Biochemist: The target is the response regulatory domain of the DNA-binding transcriptional regulator NtrC from Bradyrhizobium sp.: SILVADDDTAIRTVLNQALSRAGYEVRLTGNAATLWRWVSQGEGDLVITDVVMPDENAFDLLPRIKKMRPNLPVIVMSAQNTFMTAIRPSERGAYEYLPKPFDLKELITIVGRAL

The starting design is an antibody Fv: VH: EVQLQQSGTVLARPGASVKMSCEASGYTFTDDFIHWLKKRPGQGLEWIGTIFPGNGDKSYNQRFKGKAKLTAVTSTSTAYMELSSLTNEDSAVYYCTRAPAGNPTLKLLDYWGQGTTLTVSS VL: DIQMTQTTSSLSASLGDRVTISCRASQDIYKYLTWYQQKPDGTVKLLIYYASKLHSGVPSRFSGSGSGTDYSLTISNLEQEDVANYFCQQSLREKLTFGGGTKLEIK

Predicted complex (target, then binder):
């Protein structure tokens, strides 16, 4: 199952459609608190998350996810390279990166590779 | 050719409700988003919200929650916006627009309806 | 909220001129900037998306540039059909916001 976090309704709608059509089970949320709850309960085989959400900065959330579940793949969606620039070089290999804007073919490719 | 045909001018009294329509043609109505915008004289456009007719997903500008209600009827390819508890601040031109779902991060308003004028007066 | 500002509300130019219309965001919008043309009859066309990409069917005399908070639309070789109101839109956030517009006239 895939956990998706993005506060944008259009992105959640389209990702749900595209990933479901590709055969994946998807759970979607607009906030970091719900994503963290799912991850901490052991849910999900892959996380796809936006960097910016209304309740929490991804720079604090993502390291907690990797500390608790080091083998859980994480794809970060971000405008250009802002996430990679702000994260320490030693941590950049811990995440897959999907720059916005992206097309759905690119999304499906990176998801398949991560799983 | 893609077209969005909006319903005609509405005259209303304070406190009433109005439901305006946006009939889509020339594309698959359930494949893309419909956005609604408000334009008052002397002010820029204001985003009201969006609906995805394919599954009914919707989102509202916080300023319009409780004021606007978005719906869609797929059998007639028509989106609707209902405005309630009207005041003179609701007097405006209202537009519906299409945004393709193929790249949802760009929010491209590529086709626009002609606008519906609402006048609220005592 | 991201505020979009077009400080020039109207602009007058001659046929054949090159004109530049500016749009400023209250914070970095990472090129999530779209330009629209509204003709006097009310019809609206999308011109430029992602700050600089030309929408299908739009003449190449239109171009866009910018990054960060500052964006520009340039119209080269101005034609009579370019008489219109031009406004920008940010789409970094789901709550879309628009510039107030710049009306272009041919003198």
């Amino acid at each position: 199952s895939i956990l998706v976090a993005d506060d944008d309704t259009a992105i959640r709608t389209v990702l749900n459609q595209a990933l479901s059509r590709a055969g994946y089970e998807v759970r979607l949320t607009g906030n970091a608190a719900t994503l963290w709850r799912w991850v901490s309960q052991g849910e999900g085989d892959l996380v796809i998350t936006d960097v910016v959400m209304p309740d929490e900065n991804a720079f604090d959330l993502l390291p907690r996810i990797k500390k608790m579940r080091p083998n859980l793949p994480v794809i970060v969606m971000s405008a250009q390279n802002t996430f990679m620039t702000a994260i320490r070089p030693s941590e950049r290999g811990a995440y897959e990166y999907l720059p916005k804007p992206f097309d759905l073919k690119e999304l499906i490719t990176i998801v398949g590779r991560a799983l | 050719e893609v077209q969005l045909q909006q319903s005609g001018t509405v005259l209303a009294r304070p406190g009433a409700s109005v439901k305006m329509s946006c009939e889509a043609s020339g594309y698959t109505f359930t494949d893309d988003f419909i956005h609604w915008l408000k334009k008052r004289p002397g002010q820029g456009l204001e985003w009201i919200g969006t609906i995805f007719p394919g599954n009914g997903d919707k989102s509202y500008n916080q300023r319009f929650k409780g004021k606007a209600k978005l719906t869609a009827v797929t059998s007639t390819s028509t989106a609707y916006m209902e405005l309630s508890s009207l005041t003179n601040e609701d007097s405006a031109v209202y537009y519906c627009t299409r945004a393709p779902a193929g790249n949802p991060t760009l929010k491209l308003l590529d086709y626009w309806g002609q606008g519906t004028t609402l006048t609220v007066s005592s | 909220d991201i505020q979009m500002t077009q400080t020039t509300s109207s602009l007058s130019a001659s046929l054949g001129d090159r004109v530049t219309i500016s749009c400023r965001a209250s914070q970095d919008i990472y090129k999530y900037l779209t330009w629209y043309q509204q003709k006097p009859d009310g019809t609206v066309k999308l011109l430029i998306y992602y700050a600089s990409k030309l929408h299908s069917g739009v003449p190449s005399r239109f171009s866009g540039s910018g990054s960060g908070t500052d964006y520009s639309l340039t119209i080269s070789n101005l034609e009579q059909e370019d008489v219109a109101n031009y406004f920008c839109q940010q789409s970094l956030r789901e709550k879309l916001t628009f510039g107030g517009g710049t009306k272009l006239e041919i003198k």

How does it sit?

Structural biologist: All structures and binding effects here are computed, not measured. Numbering runs sequentially along each chain; H: and L: mark the antibody's heavy and light chains, and unprefixed residues are the target's.

H:F33, H:F52, H:D57 and H:S59 line the helix carrying T9, A10, T13 and V14. CDR-H3 reaches from that helix to the loop at K100 and P101, and its H:K107 forms a salt bridge with D8. L:Y30, L:Y32 and L:Y50 rest against A79, K100 and P101 respectively, while L:E94 hydrogen-bonds to T9, close to the like-charged D8.

Biochemist: Does H:F33Y gain or lose affinity?

Structural biologist: It is predicted to lose a great deal. The CDR-H1 phenylalanine covers A10, T13 and V14, whereas the tyrosine design has no reliable pose. The added hydroxyl may be hard to accommodate against that largely nonpolar patch.

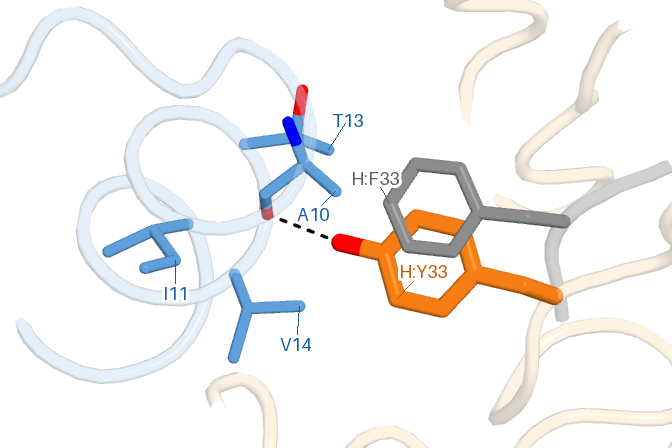
H:F33Y near A10, I11, T13 and V14, with the old side chain gray, the new one orange and target residues blue. Here and below, any dashes link polar atoms that lie close in one sampled model; the description keeps to bonds found in a majority of the models.

Biochemist: Tell me what H:G102R does to affinity.

Structural biologist: It leaves predicted affinity about unchanged. This CDR-H3 glycine grazes L104, and arginine only brushes F102, D103 and L104, apparently too lightly to matter.

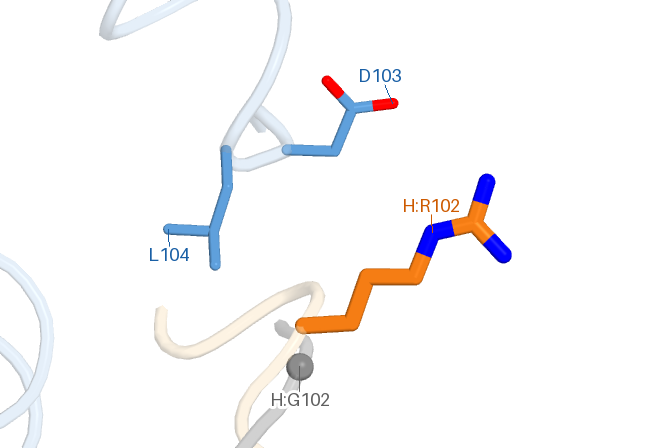
H:G102R beside D103 and L104.

Biochemist: What would you expect from H:F33Q?

Structural biologist: Probably much weaker binding. No dependable pose emerges. A polar amide is presumably a poor substitute for the ring lying over A10 and V14.

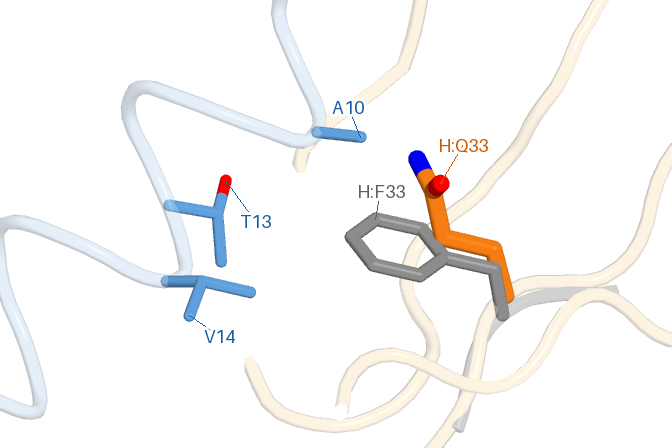
H:F33Q with A10, T13 and V14.

Biochemist: Suppose someone swaps in L:Y50H and L:E94R. Is that an upgrade?

Structural biologist: No, a large predicted downgrade. The originals pack against P101 and hydrogen-bond to T9, respectively. Arginine might seem a natural partner for D8, but this design cannot be placed with confidence, and neither mutation can be blamed individually.

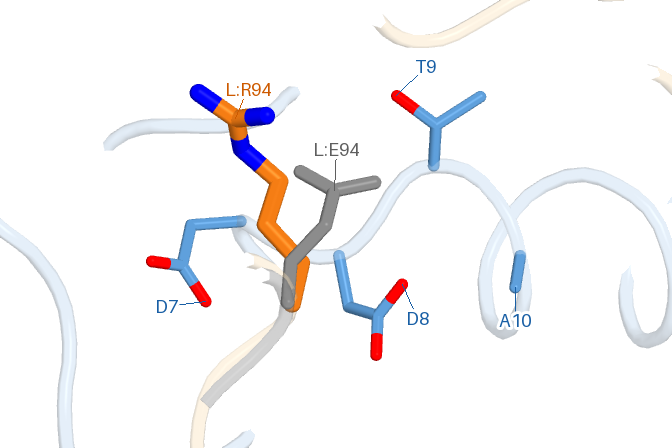
L:E94R near D7, D8, T9 and A10.

Biochemist: Would H:F33L together with H:G102R leave binding unaffected?

Structural biologist: No, predicted binding rises, and this becomes the running best. Leucine keeps contact with A10 and V14 but releases T13, which gains a hydrogen bond from H:N55. H:R102 makes a salt bridge with D103 and a backbone-to-backbone hydrogen bond with L104, and H:D31 pairs with R21. Since H:G102R alone changes little, leucine seems to make the difference, perhaps because a smaller hydrophobic group lets the neighboring loops settle.

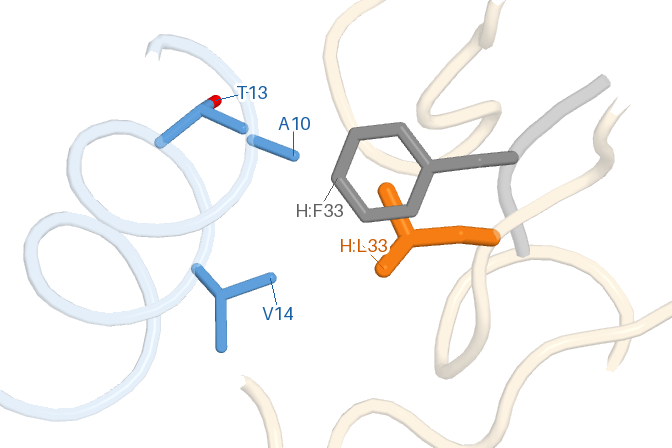
H:F33L against A10, T13 and V14.

Biochemist: How does L:Y32F fare against that running best?

Structural biologist: Far better in the predictions, so it is carried forward. The CDR-L1 tyrosine packs against K100; phenylalanine contacts both K100 and P101. Meanwhile H:T105 gains a hydrogen bond to the F102 backbone, and L:Y30 meets Q80. Losing the hydroxyl plausibly lets the ring nestle against proline and lysine's hydrocarbon stem without burying a polar group.

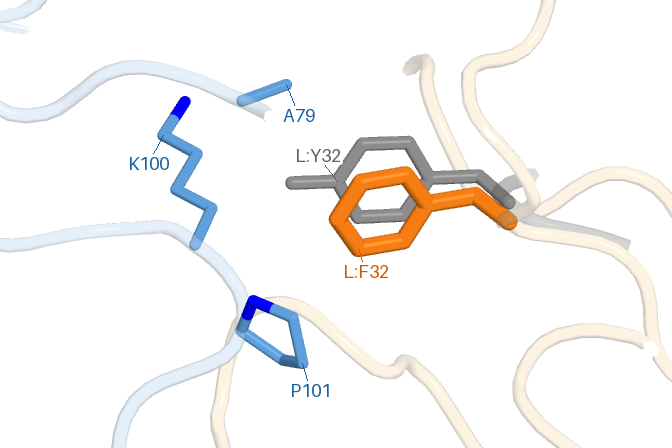
L:Y32F with A79, K100 and P101.

Biochemist: Does the design with H:D31T and H:P104R gain or lose affinity?

Structural biologist: It loses heavily in the modelling, with no trustworthy pose. H:D31T gives up the salt bridge to R21, while H:P104R replaces a compact ring lying among V14, F102 and L104 with a long, charged chain. Either could be costly.

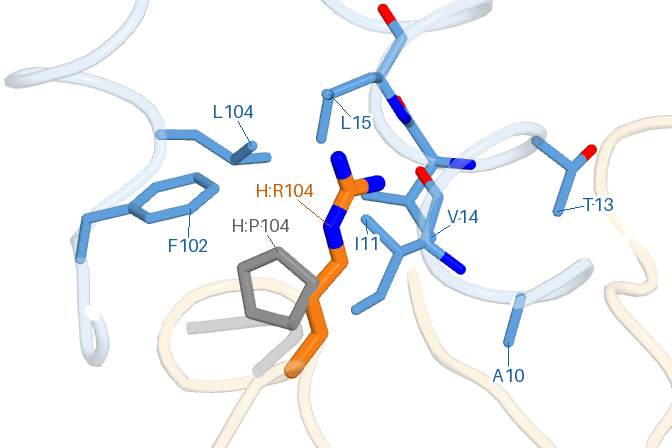
H:P104R laid onto the earlier design's pose, near I11, V14, F102 and L104.

Biochemist: What does L:Y30W do to affinity?

Structural biologist: Predicted affinity hardly moves, so tyrosine stays. Tryptophan keeps the packing on A79 and Q80 and reaches T82, but the backbone hydrogen bond to Q80 is gone. Those changes may cancel.

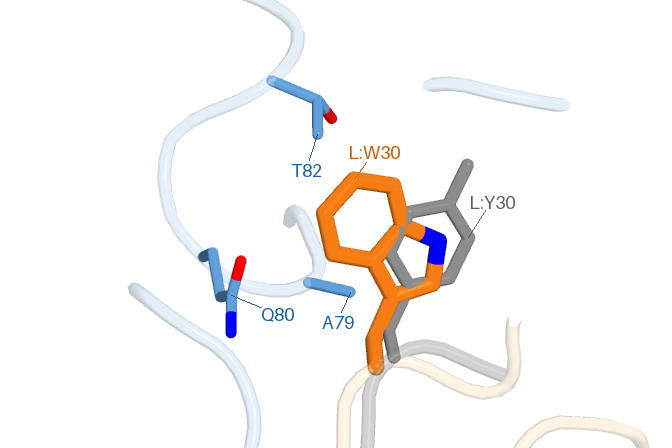
L:Y30W beside A79, Q80 and T82.

Biochemist: What would you expect H:D57Q with L:E94D to do?

Structural biologist: Probably weaken binding. In CDR-H2, glutamine still touches T13 but loses aspartate's hydrogen bond, and H:N55 switches from the T13 side chain to its backbone. In CDR-L3, the shorter acid keeps its T9 contacts and adds a backbone hydrogen bond to D8, though the like charges remain close. The two effects cannot be separated.

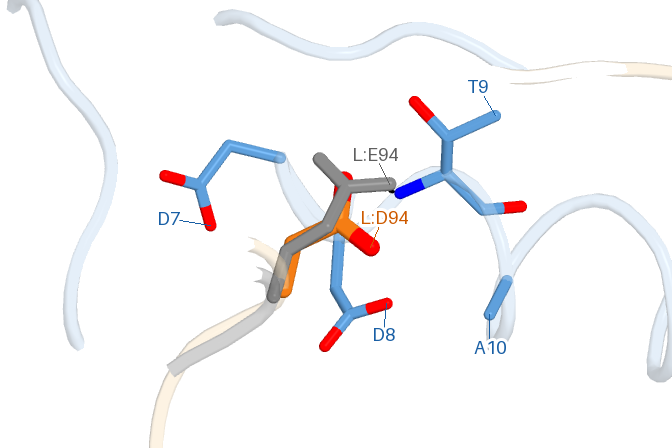
L:E94D near D7, D8, T9 and A10.

Biochemist: Would H:R102T be an upgrade?

Structural biologist: No, more of a wash by prediction, and arginine is kept. In the running best it no longer pairs with D103, leaving just the backbone hydrogen bond to L104. Threonine makes that too, suggesting the side chain matters little.

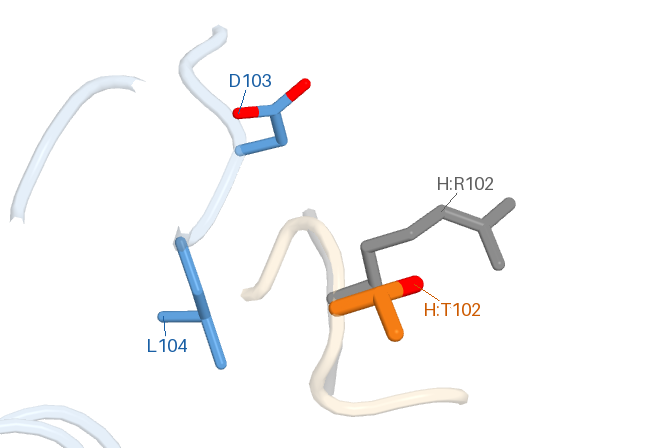
H:R102T with D103 and L104.

Biochemist: Is it true that H:G54R leaves binding unaffected?

Structural biologist: Yes, essentially, as modelled, and it is not adopted. The CDR-H2 glycine skims Q17; arginine packs against it but brings positive charge near R21. H:F52 also loses V14 and L:E94 its packing on T9, so gains and losses may balance.

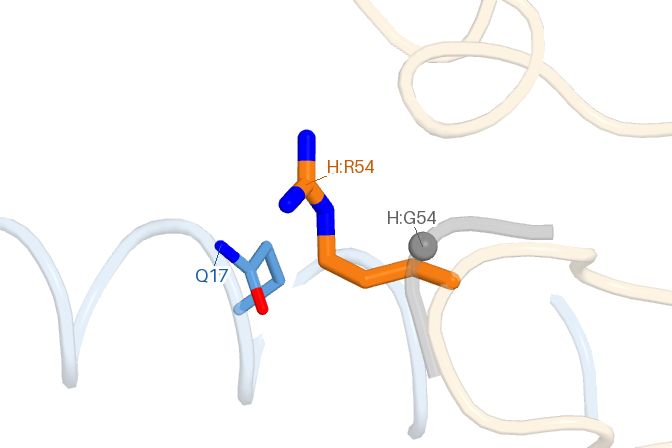
H:G54R beside Q17.

Biochemist: How does H:T105W with L:Y50V fare?

Structural biologist: Worse than the running best, by prediction. Tryptophan keeps I11, K100 and F102 and adds L15, M77 and L104, but forfeits threonine's hydrogen bond to the F102 backbone. Valine in CDR-L2 scarcely reaches P101, and the H:N55 bond to T13 disappears. The extra hydrophobic contact seemingly fails to cover these losses, though either mutation could be responsible.

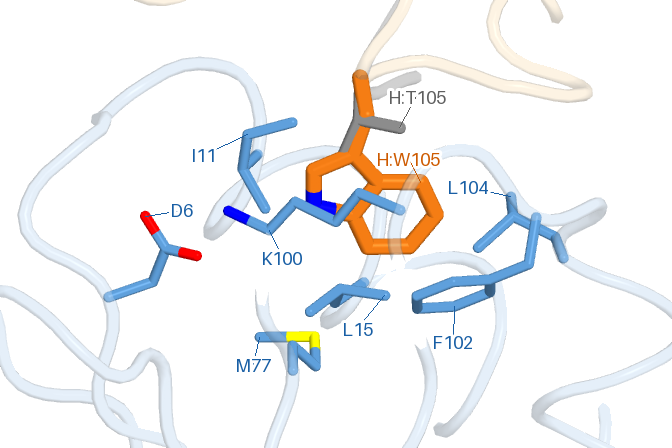
H:T105W among I11, L15, M77, K100, F102 and L104.

Biochemist: Does H:S59R gain or lose affinity?

Structural biologist: It loses predicted affinity. Serine and arginine both pack against T9, so the new charge finds no partner. L:E94 gains a hydrogen bond to the A10 backbone while H:N55 loses its bond to T13; the contacts do not clearly explain the drop.

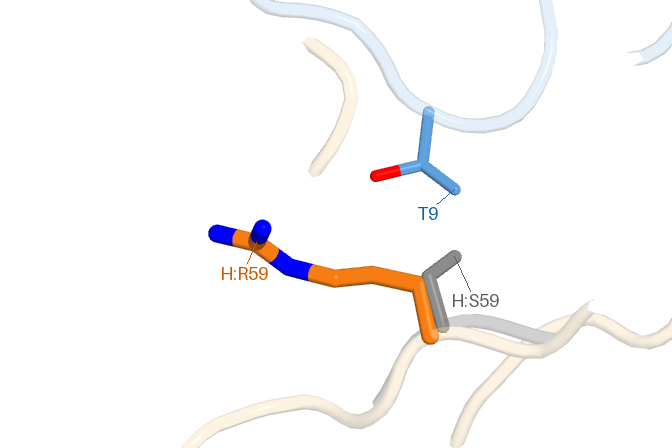
H:S59R next to T9.

Biochemist: Tell me what H:L33Y does to affinity.

Structural biologist: It lowers it sharply in the predictions. Leucine in the running best touches only V14; tyrosine adds packing on A10 and a hydrogen bond to its backbone. Yet H:D31 loses R21, H:F52 loses V14, and H:N55 loses its bond to T13. The bulky, hydroxyl-bearing ring appears to unsettle its neighbors, consistent with H:F33Y.

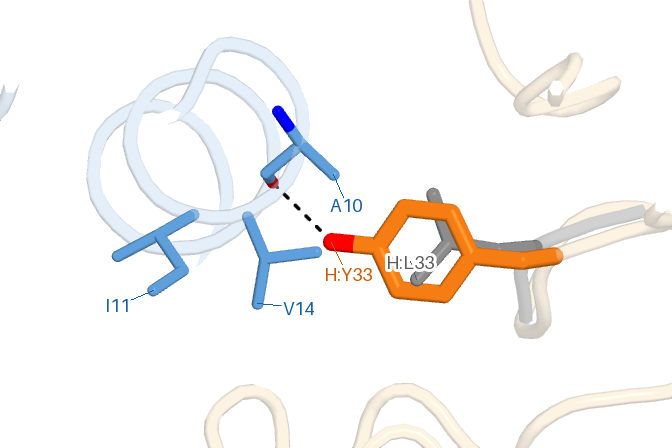
H:L33Y against A10, I11 and V14.

Biochemist: What would you expect from H:D57S?

Structural biologist: Probably no real change in binding, so aspartate stays. Serine keeps the packing on T13 without the hydrogen bond, which therefore looks dispensable. Losing that bond is unlikely by itself to explain the drop with H:D57Q and L:E94D.

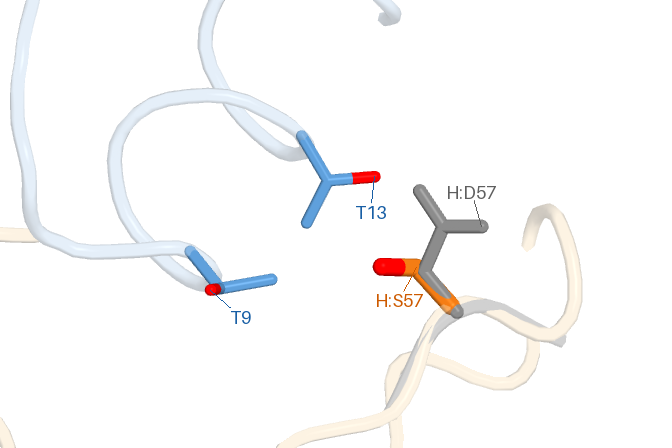
H:D57S near T9 and T13.

Biochemist: Which design is best overall?

Structural biologist: The one carrying H:F33L, H:G102R and L:Y32F, predicted to bind far better than the start, with a confidently modelled interface: VH: EVQLQQSGTVLARPGASVKMSCEASGYTFTDDLIHWLKKRPGQGLEWIGTIFPGNGDKSYNQRFKGKAKLTAVTSTSTAYMELSSLTNEDSAVYYCTRAPARNPTLKLLDYWGQGTTLTVSS VL: DIQMTQTTSSLSASLGDRVTISCRASQDIYKFLTWYQQKPDGTVKLLIYYASKLHSGVPSRFSGSGSGTDYSLTISNLEQEDVANYFCQQSLREKLTFGGGTKLEIK

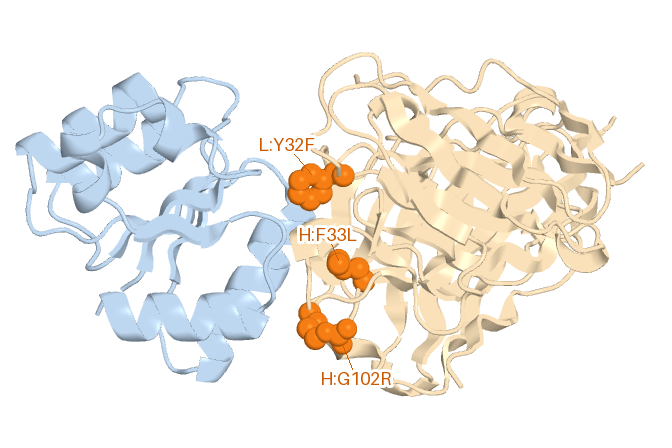
The whole final complex, with the target pale blue, the binder pale orange and side chains that differ from the start as orange spheres.

Biochemist: So what does this target want from a binder?

Structural biologist: The predictions favor hydrophobic side chains without hydroxyls at two positions: a compact leucine at H:33 against V14, and phenylalanine at L:32 against K100 and P101. They also favor keeping H:P104 among V14, F102 and L104, H:T105 bonded to the F102 backbone, L:Y50 on P101 and L:E94 at T9, although those positions change only in paired mutations. Around this core, H:D31 pairs with R21, H:K107 with D8, and H:N55 with T13.

H:54, H:57, H:102 and L:30 tolerate the single substitutions tried, without predicted gain. The predictions argue against tyrosine or glutamine at H:33, arginine at H:59, and added bulk that wins local contacts at the expense of neighboring ones.